Client: A serine stands out at this site, just where a loop gives way to a helix. It belongs to a Streptomyces acyl carrier protein with this sequence: MSTQQTKSTAEGTEAAHLDQVLAIVRAALGKPGLTPDDEVMDYGGTSLSVVLILSKLKNELGLGVDLRALDGSVTARSLVRASR

My starting nanobody, numbered sequentially along the chain, is: QVQLVESGGGLVQAGGSLRLSCAASGNLSRFRIVGWYRQTPGSQRELVATILRRGGSYAGNTNYVDSVKGRFTISGDNAKNTVYLQMSSLKPEDTAVYYCNLLTQEDDELGDENYWGQGTQVTVSS

In silico complex, binder last:
């Protein structure tokens, strides 16, 4: 079992989920060029977009999101960091 | 425990106005999404309007279904923990039970929670 696969496991898991979460956010907004740090509400997102994104994260990826952590920003990266 | 109480429904003539209130109580997080939905017998609940609370404020990010745009306005009052739906130019097809929905999170819980009110009847006579 390679020790290289276990180092930075938390960071590796975040990186893996980021691509999946970003894809969900891009699709929900219709913005294929959205970056992980772009604020959803600044790129066509609405309160409904956020509901749909949270639902897809739960249903498709099994991710629960700590909503308190989204109070400052809603981006693909903040969603990943607020999830487990 | 979070509780929601809707009020403001009633009977009104076509062309009239009503203001619905959704008062929330309990240990609410700063991040919240409040929605108004409506339902007629034999149909599923239909989204009407939503508003996002973020950074301690209801500043912005509303959404409306096309059939109510320009007639209904959703707004929030932080001091009262209350969200309003101002309904104007009411039509008989707006007749329904209106439900408030709150998507938020209690302290110490992971994941979002949906809370629903009991509903308030709106009847628009022709």
């Amino acid at each position: 079992m390679s020790t290289q696969q276990t180092k930075s496991t938390a960071e590796g898991t975040e990186a893996a989920h980021l691509d999946q979460v970003l894809a969900i956010v891009r699709a929900a907004l219709g913005k294929p060029g959205l970056t992980p740090d772009d604020e959803v509400m600044d790129y066509g997102g609405t309160s409904l977009s956020v509901v749909l994104i949270l639902s897809k994260l739960k249903n498709e990826l099994g991710l629960g999101v700590d909503l308190r952590a989204l109070d400052g920003s809603v981006t693909a990266r903040s969603l990943v960091r607020a999830s487990r | 425990q979070v509780q929601l109480v809707e009020s403001g429904g009633g009977l009104v003539q076509a062309g009239g106005s009503l203001r619905l209130s959704c008062a929330a109580s309990g240990n609410l997080s700063r991040f919240r999404i409040v929605g108004w939905y409506r339902q007629t017998p034999g149909s599923q609940r239909e989204l009407v309007a939503t508003i996002l609370r973020r950074g301690g404020s209801y500043a912005g990010n509303t959404n409306y279904v096309d059939s109510v745009k320009g007639r209904f306005t959703i707004s929030g009052d932080n001091a009262k923990n209350t969200v309003y739906l101002q309904m104007s130019s009411l039509k008989p097809e707006d007749t329904a039970v209106y439900y408030c929905n709150l998507l938020t999170q209690e302290d110490d819980e992971l994941g979002d929670e949906n809370y629903w009110g009991q509903g308030t009847q709106v009847t628009v006579s022709s």

Consultant: That is the target's Ser47. All structures and outcomes here are computed predictions, with no assay behind them. Each step modifies the best design so far; substituted residues are the binder's, and their contact partners are the target's.

Client: Take phenylalanine 31 to tyrosine with leucine 110 to tyrosine. Phe31, in CDR1, rests against Leu67, Leu70, Asp71 and Val74; Leu110, in CDR3, has no regular partner. Does this variant bind more tightly?

Consultant: No, less tightly, by prediction. Its placement is uncertain, though a hydroxyl at position 31 may suit that largely greasy patch poorly.

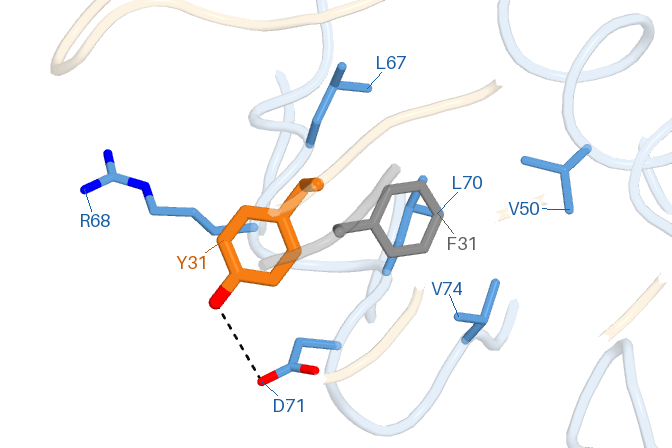
Phenylalanine 31 to tyrosine near target Leu67, Leu70 and Val74, with the old side chain gray, the new orange and the target blue. Only one of the repeated predictions is pictured each time, with dashes for its possible hydrogen bonds; the text follows the consensus of the predictions, so the two can differ.

Client: In CDR3, Gly111 has no stable contact and Asp112 lies against Leu67. Would I regret ordering glycine 111 to alanine with aspartate 112 to alanine?

Consultant: No, predicted binding improves greatly, and both carry forward. Ala111 stays free, Ala112 grazes Val51, Leu54 and Leu67, and binder Asn61 gains a hydrogen bond to Asp42. Removing charge beside hydrophobic residues may help, as may stiffening the loop.

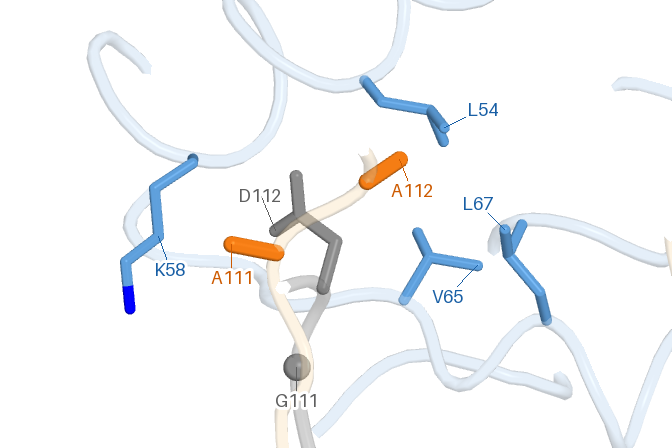
Glycine 111 and aspartate 112 to alanine, near target Leu54 and Leu67.

Client: Gly35, in CDR1, brushes Ser47, and Asp107, in CDR3, brushes Arg68. Is the binder stronger or weaker with glycine 35 to serine and aspartate 107 to glutamate?

Consultant: Much weaker, as modelled. Glu107 makes a backbone hydrogen bond with Arg68, but Ser35 loses touch and binder Asn61 releases Asp42. Perhaps position 35 lacks room for a side chain.

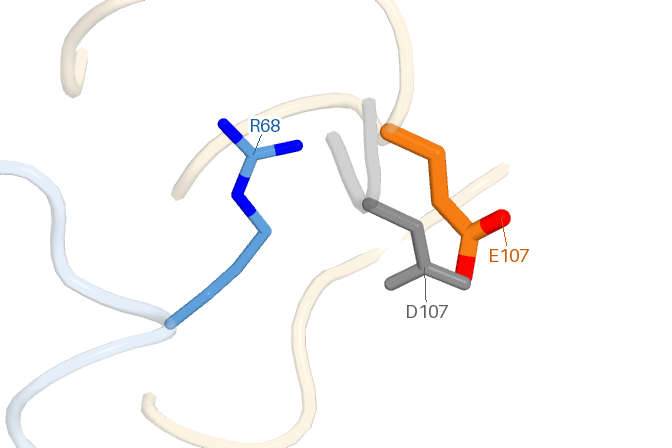
Aspartate 107 to glutamate beside target Arg68.

Client: In CDR3, Leu103 packs against Ser47, Val50 and Val51, while Asn114 bonds to Ser47's backbone and touches Val51. What do leucine 103 to threonine and asparagine 114 to leucine do to affinity?

Consultant: They lower predicted affinity sharply. Thr103 bonds to Ser47's backbone but misses Val50; Leu114 meets Leu48 and Val51 but cannot hydrogen-bond through its side chain. Swapping polar and greasy roles seems to unsettle the fit.

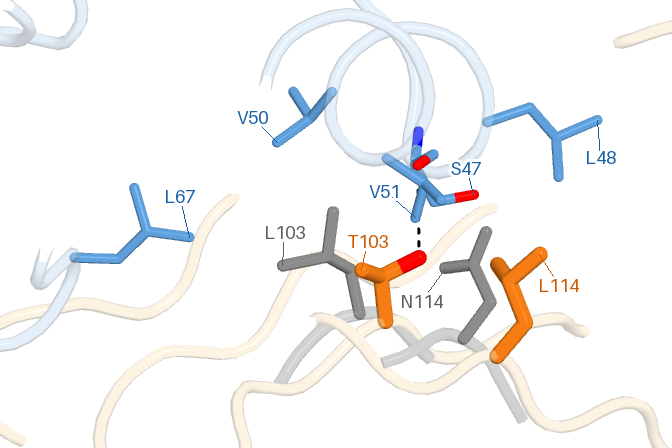
Leucine 103 to threonine and asparagine 114 to leucine, by target Ser47, Val50 and Val51.

Client: Arg30, in CDR1, forms a salt bridge with Asp71; Thr50, in CDR2, skims Met41, Gly45 and Ser47. What happens with arginine 30 to tyrosine and threonine 50 to serine?

Consultant: Computed affinity falls steeply. Tyr30 finds no partner, and Ser50 only skims Met41, Gly45 and Thr46. Either the aromatic ring or the missing methyl could be responsible.

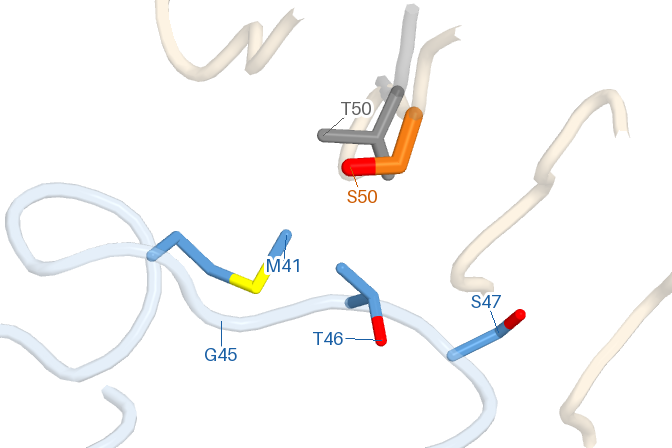
Threonine 50 to serine near target Met41, Gly45 and Thr46.

Client: Could arginine 30 to glutamine with isoleucine 33 to leucine boost binding? Arg30 pairs with Asp71, and Ile33, in CDR1, sits against Met41, Ser47 and Val50.

Consultant: No, predicted binding drops greatly. Gln30 is unengaged, Leu33 misses Val50, and hydrogen bonds to Asp42, Ser47 and Asp71 disappear. Isoleucine's branching may matter here.

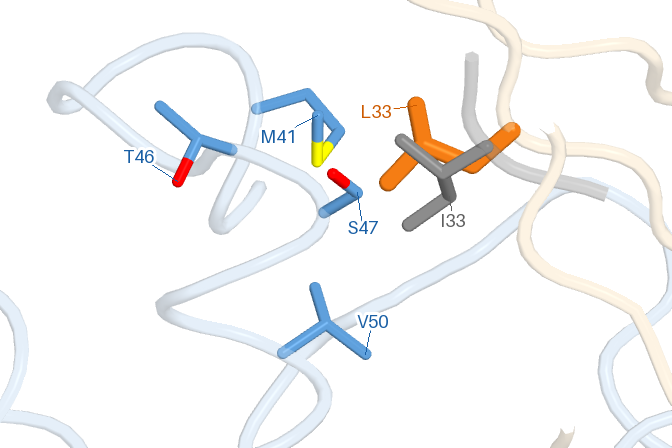
Isoleucine 33 to leucine among target Met41, Ser47 and Val50.

Client: Phe31 covers Leu67, Leu70 and Val74; Gly55, in CDR2, bonds through its backbone to Asp71. Do phenylalanine 31 to arginine and glycine 55 to methionine tighten binding?

Consultant: No, it is predicted to be far looser, with no reliable placement. Charge probably suits the hydrophobic patch badly, and methionine may crowd the loop.

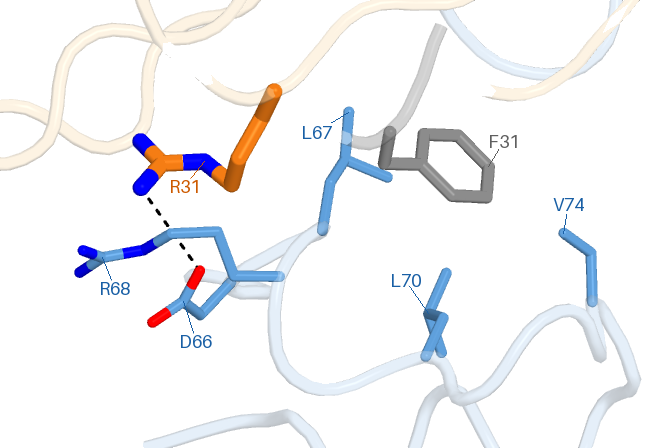
Phenylalanine 31 to arginine near target Leu67, Leu70 and Val74.

Client: Would I regret aspartate 107 to tryptophan with asparagine 114 to lysine? Asp107 grazes Arg68; Asn114 holds Ser47 and Val51.

Consultant: Probably; modelled binding gets much worse. The binder shifts, Trp107 lands on Leu54, Ser55 and Lys58, and Lys114 engages nothing. Framework Tyr37 loses Ser47 and Leu48, so the new packing seems to come at the central contacts' expense.

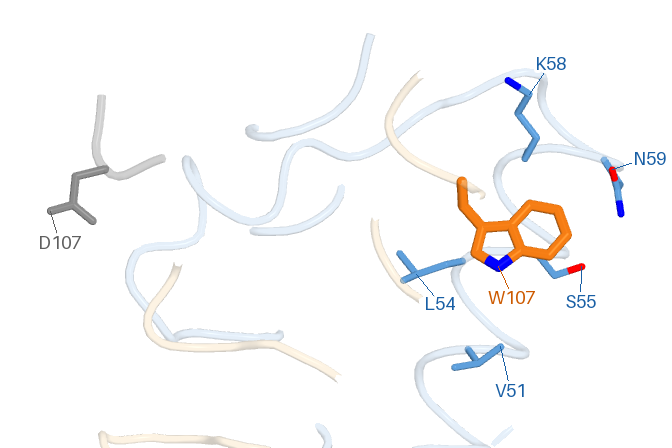
Aspartate 107 to tryptophan near target Leu54, Ser55 and Lys58.

Client: Stronger or weaker with arginine 30 to serine and asparagine 114 to aspartate? The originals contact Asp71 and the Ser47 helix, respectively.

Consultant: Weaker, in the prediction. Ser30 hydrogen-bonds to Asp71, but Asp114 disengages and the binder moves, taking its Ile33 and Tyr37 off Ser47. Aspartate lacks asparagine's hydrogen-bond donor, which may explain this.

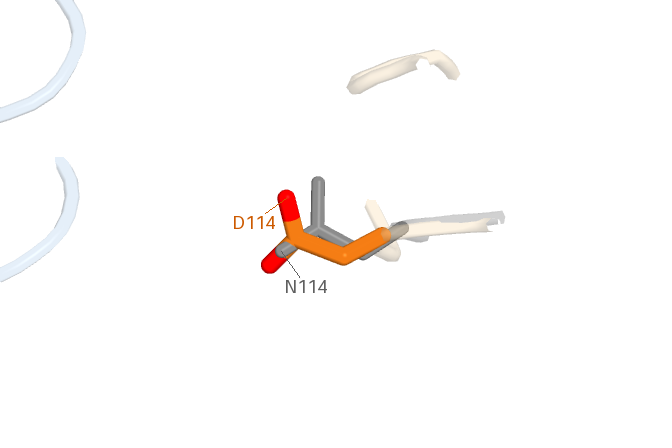
Asparagine 114 to aspartate, with no target residue near enough to draw.

Client: What do leucine 103 to tyrosine and aspartate 107 to proline do? Leu103 lies on Ser47, Val50 and Val51; Asp107 just reaches Arg68.

Consultant: They cut expected affinity heavily. Pro107 makes a backbone bond with Arg68, while Tyr103 moves to Leu54 and Leu67, and binder Leu110 leaves Gly64 and Asp66. The ring may be too large for leucine's spot.

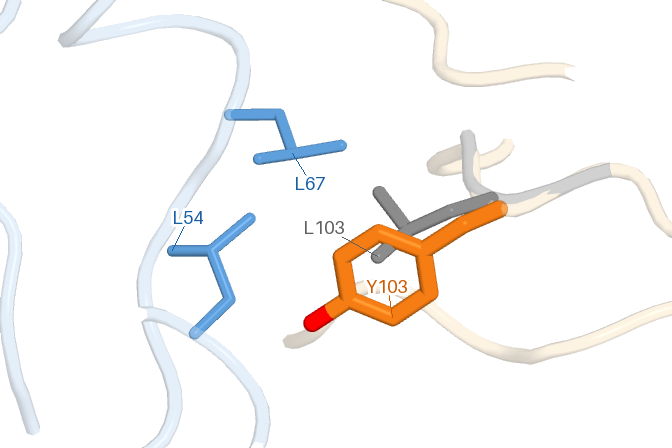
Leucine 103 to tyrosine beside target Leu54 and Leu67.

Client: What happens with threonine 50 to leucine and glutamine 105 to leucine? Thr50 skims Met41, Gly45 and Ser47; Gln105, in CDR3, bonds to the backbone of Val65 and Leu67.

Consultant: Predicted affinity plunges, and no trustworthy pose emerges. Leucine cannot replace glutamine's hydrogen bonds, and it may be too bulky at position 50.

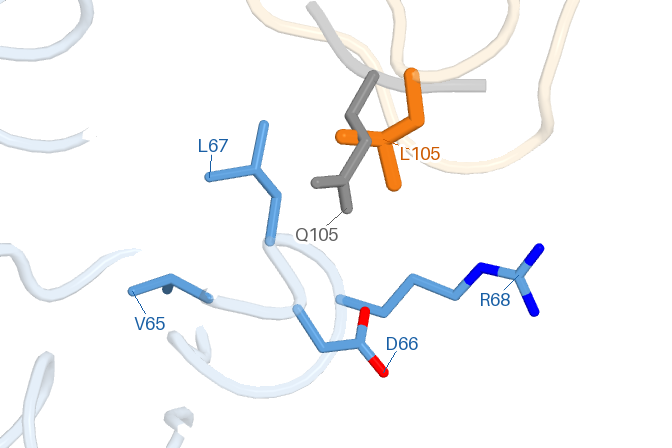
Glutamine 105 to leucine near target Val65 and Leu67.

Client: Could isoleucine 33 to lysine with glycine 55 to tyrosine help? Ile33 meets Met41, Ser47 and Val50, and Gly55 bonds to Asp71.

Consultant: No, computed binding is far poorer and the arrangement uncertain. Burying lysine is likely costly, as is forcing a ring into glycine's place.

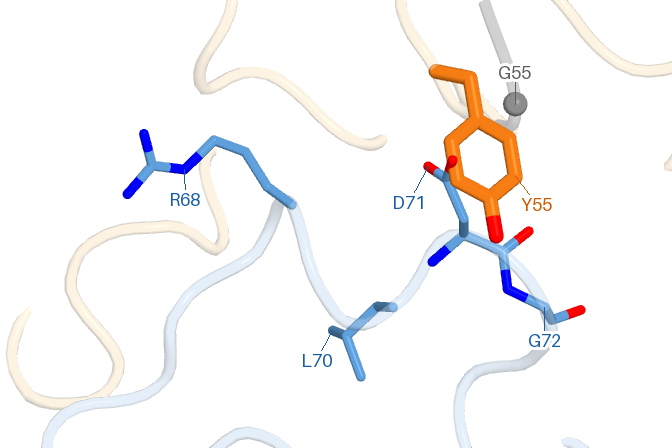
Glycine 55 to tyrosine near target Asp71 and Gly72.

Client: Is binding tighter with arginine 30 to tyrosine and leucine 103 to serine? Arg30 pairs with Asp71; Leu103 covers Ser47, Val50 and Val51.

Consultant: No, much looser by prediction, without a dependable pose. Serine probably leaves the valines uncovered, though Tyr30 may contribute.

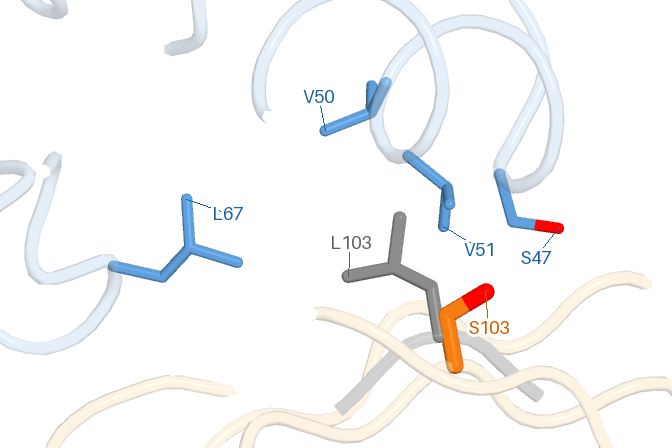
Leucine 103 to serine near target Val50 and Val51.

Client: Would I regret arginine 30 to serine with arginine 54 to serine? Arg30 bridges to Asp71. Arg54, in CDR2, bridges to Glu39, touches Asp71 and bonds to Gly72's backbone.

Consultant: No, predicted binding improves, and both are kept. Ser30 grazes Arg68, while Ser54 bonds to the backbone of Leu70 and Gly72. A short side chain may fit this loop better, and exposed salt bridges often contribute little. Ser30 also appears in the weaker Asp114 variant, which casts more suspicion on that aspartate.

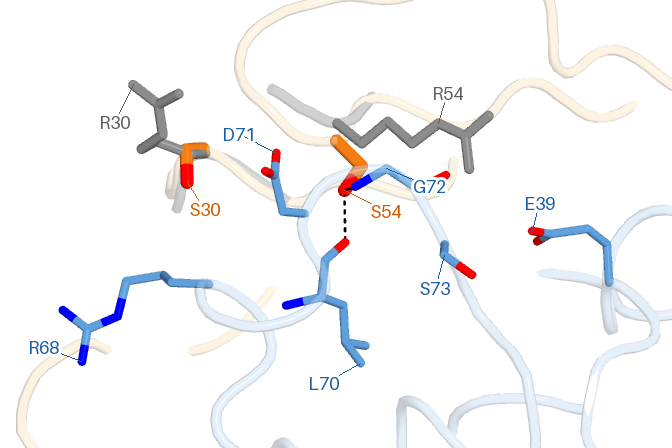
Arginines 30 and 54 to serine, near target Arg68, Leu70 and Gly72.

Client: Stronger or weaker with isoleucine 33 to valine and serine 54 to arginine? Ile33 contacts Met41, Ser47 and Val50; Ser54 holds Leu70 and Gly72.

Consultant: Far weaker, as computed. Arg54 regains Glu39 but gives up the Leu70 bond, and Val33 retains only Ser47. Valine seems too short to fill the space.

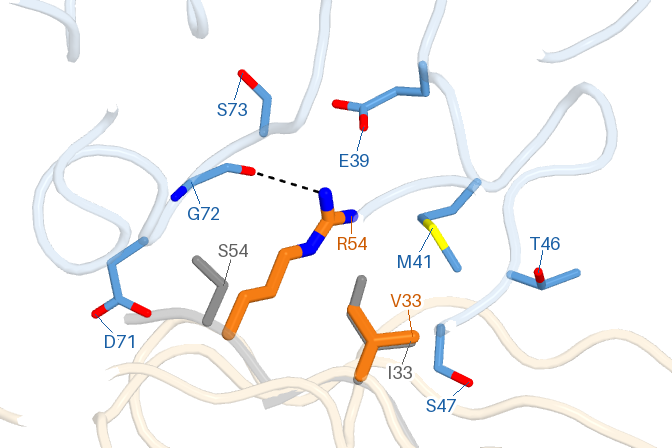
Isoleucine 33 to valine and serine 54 to arginine, near target Glu39, Met41 and Ser47.

Client: What do serine 54 to asparagine and leucine 103 to aspartate do? Ser54 bonds to Leu70 and Gly72; Leu103 packs against Ser47 and both valines.

Consultant: They lower modelled affinity greatly and leave the pose unresolved. A carboxylate against Val50 and Val51 is the likelier problem.

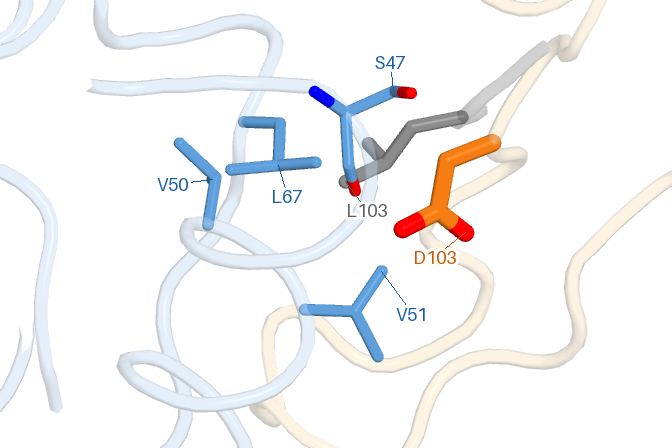
Leucine 103 to aspartate near target Val50 and Val51.

Client: What happens with phenylalanine 31 to tryptophan and leucine 110 to alanine? Phe31 rests on Leu67, Leu70 and Val74; Leu110 on Gly64, Val65 and Asp66.

Consultant: Predicted affinity falls sharply. Neither replacement keeps a contact, and the binder shifts, bringing its Arg32 near the target's like-charged Arg68. Tryptophan may be too big and alanine too small.

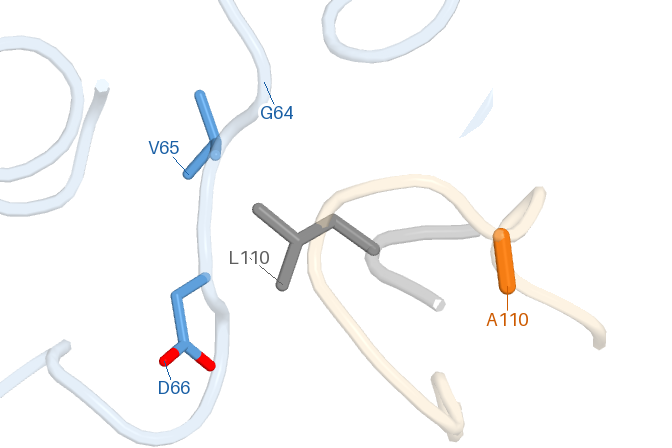
Leucine 110 to alanine near target Gly64, Val65 and Asp66.

Client: Could aspartate 107 to proline with glutamate 109 to serine boost binding? Asp107 now forms a salt bridge with Arg68; Glu109, also in CDR3, has no fixed partner.

Consultant: Yes, binding is predicted to improve, and both stay. Pro107 makes a backbone bond with Arg68, Ser109 remains free, and binder Asn61 bonds to Asp42 again. Proline may steady the loop, or shedding negative charge may help. This also points to Tyr103 as the trouble in the earlier proline variant.

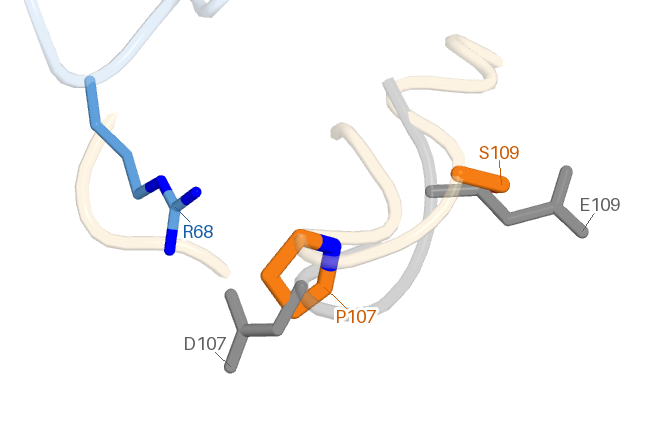
Aspartate 107 to proline and glutamate 109 to serine, near target Arg68.

Client: Which design comes out best overall?

Consultant: This one, with a confidently modelled interface and far better predicted binding than the start. It carries Ser30, Ser54, Pro107, Ser109, Ala111 and Ala112: QVQLVESGGGLVQAGGSLRLSCAASGNLSSFRIVGWYRQTPGSQRELVATILRSGGSYAGNTNYVDSVKGRFTISGDNAKNTVYLQMSSLKPEDTAVYYCNLLTQEPDSLAAENYWGQGTQVTVSS

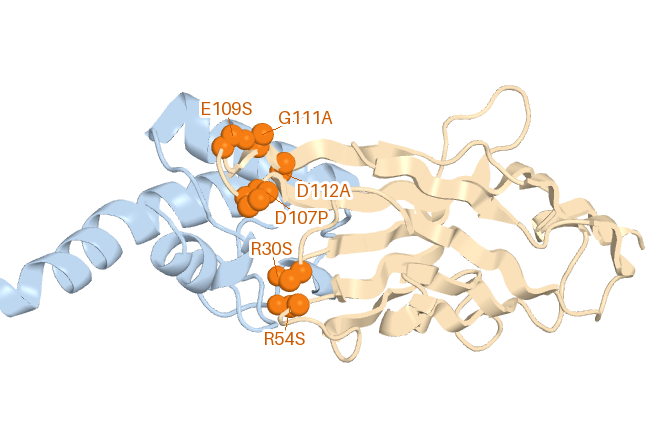
The final complex, target pale blue and binder pale orange, with side chains that differ from the start as orange spheres.

Client: So what does this target want?

Consultant: The predictions favor closely fitted hydrophobic side chains on the binder: Phe31 on Leu67, Leu70 and Val74; Ile33 on Met41 and Val50; Leu103 on Val50 and Val51; and Leu110 beside Gly64 and Asp66.

Around these they favor neutral hydrogen bonders: binder Tyr37, Asn101 and Asn114 at Ser47, Asn61 and Asn63 at Asp42, and Ser54 and Gln105 along the target's backbone. Serine at binder position 30, proline at 107 and a less acidic CDR3 also fare well.

They disfavor charging or resizing the hydrophobic anchors, replacing the binder's Asn114, or adding bulk at its Gly55, and salt bridges appear dispensable. Since the substitutions come in pairs, each single residue's role remains an inference.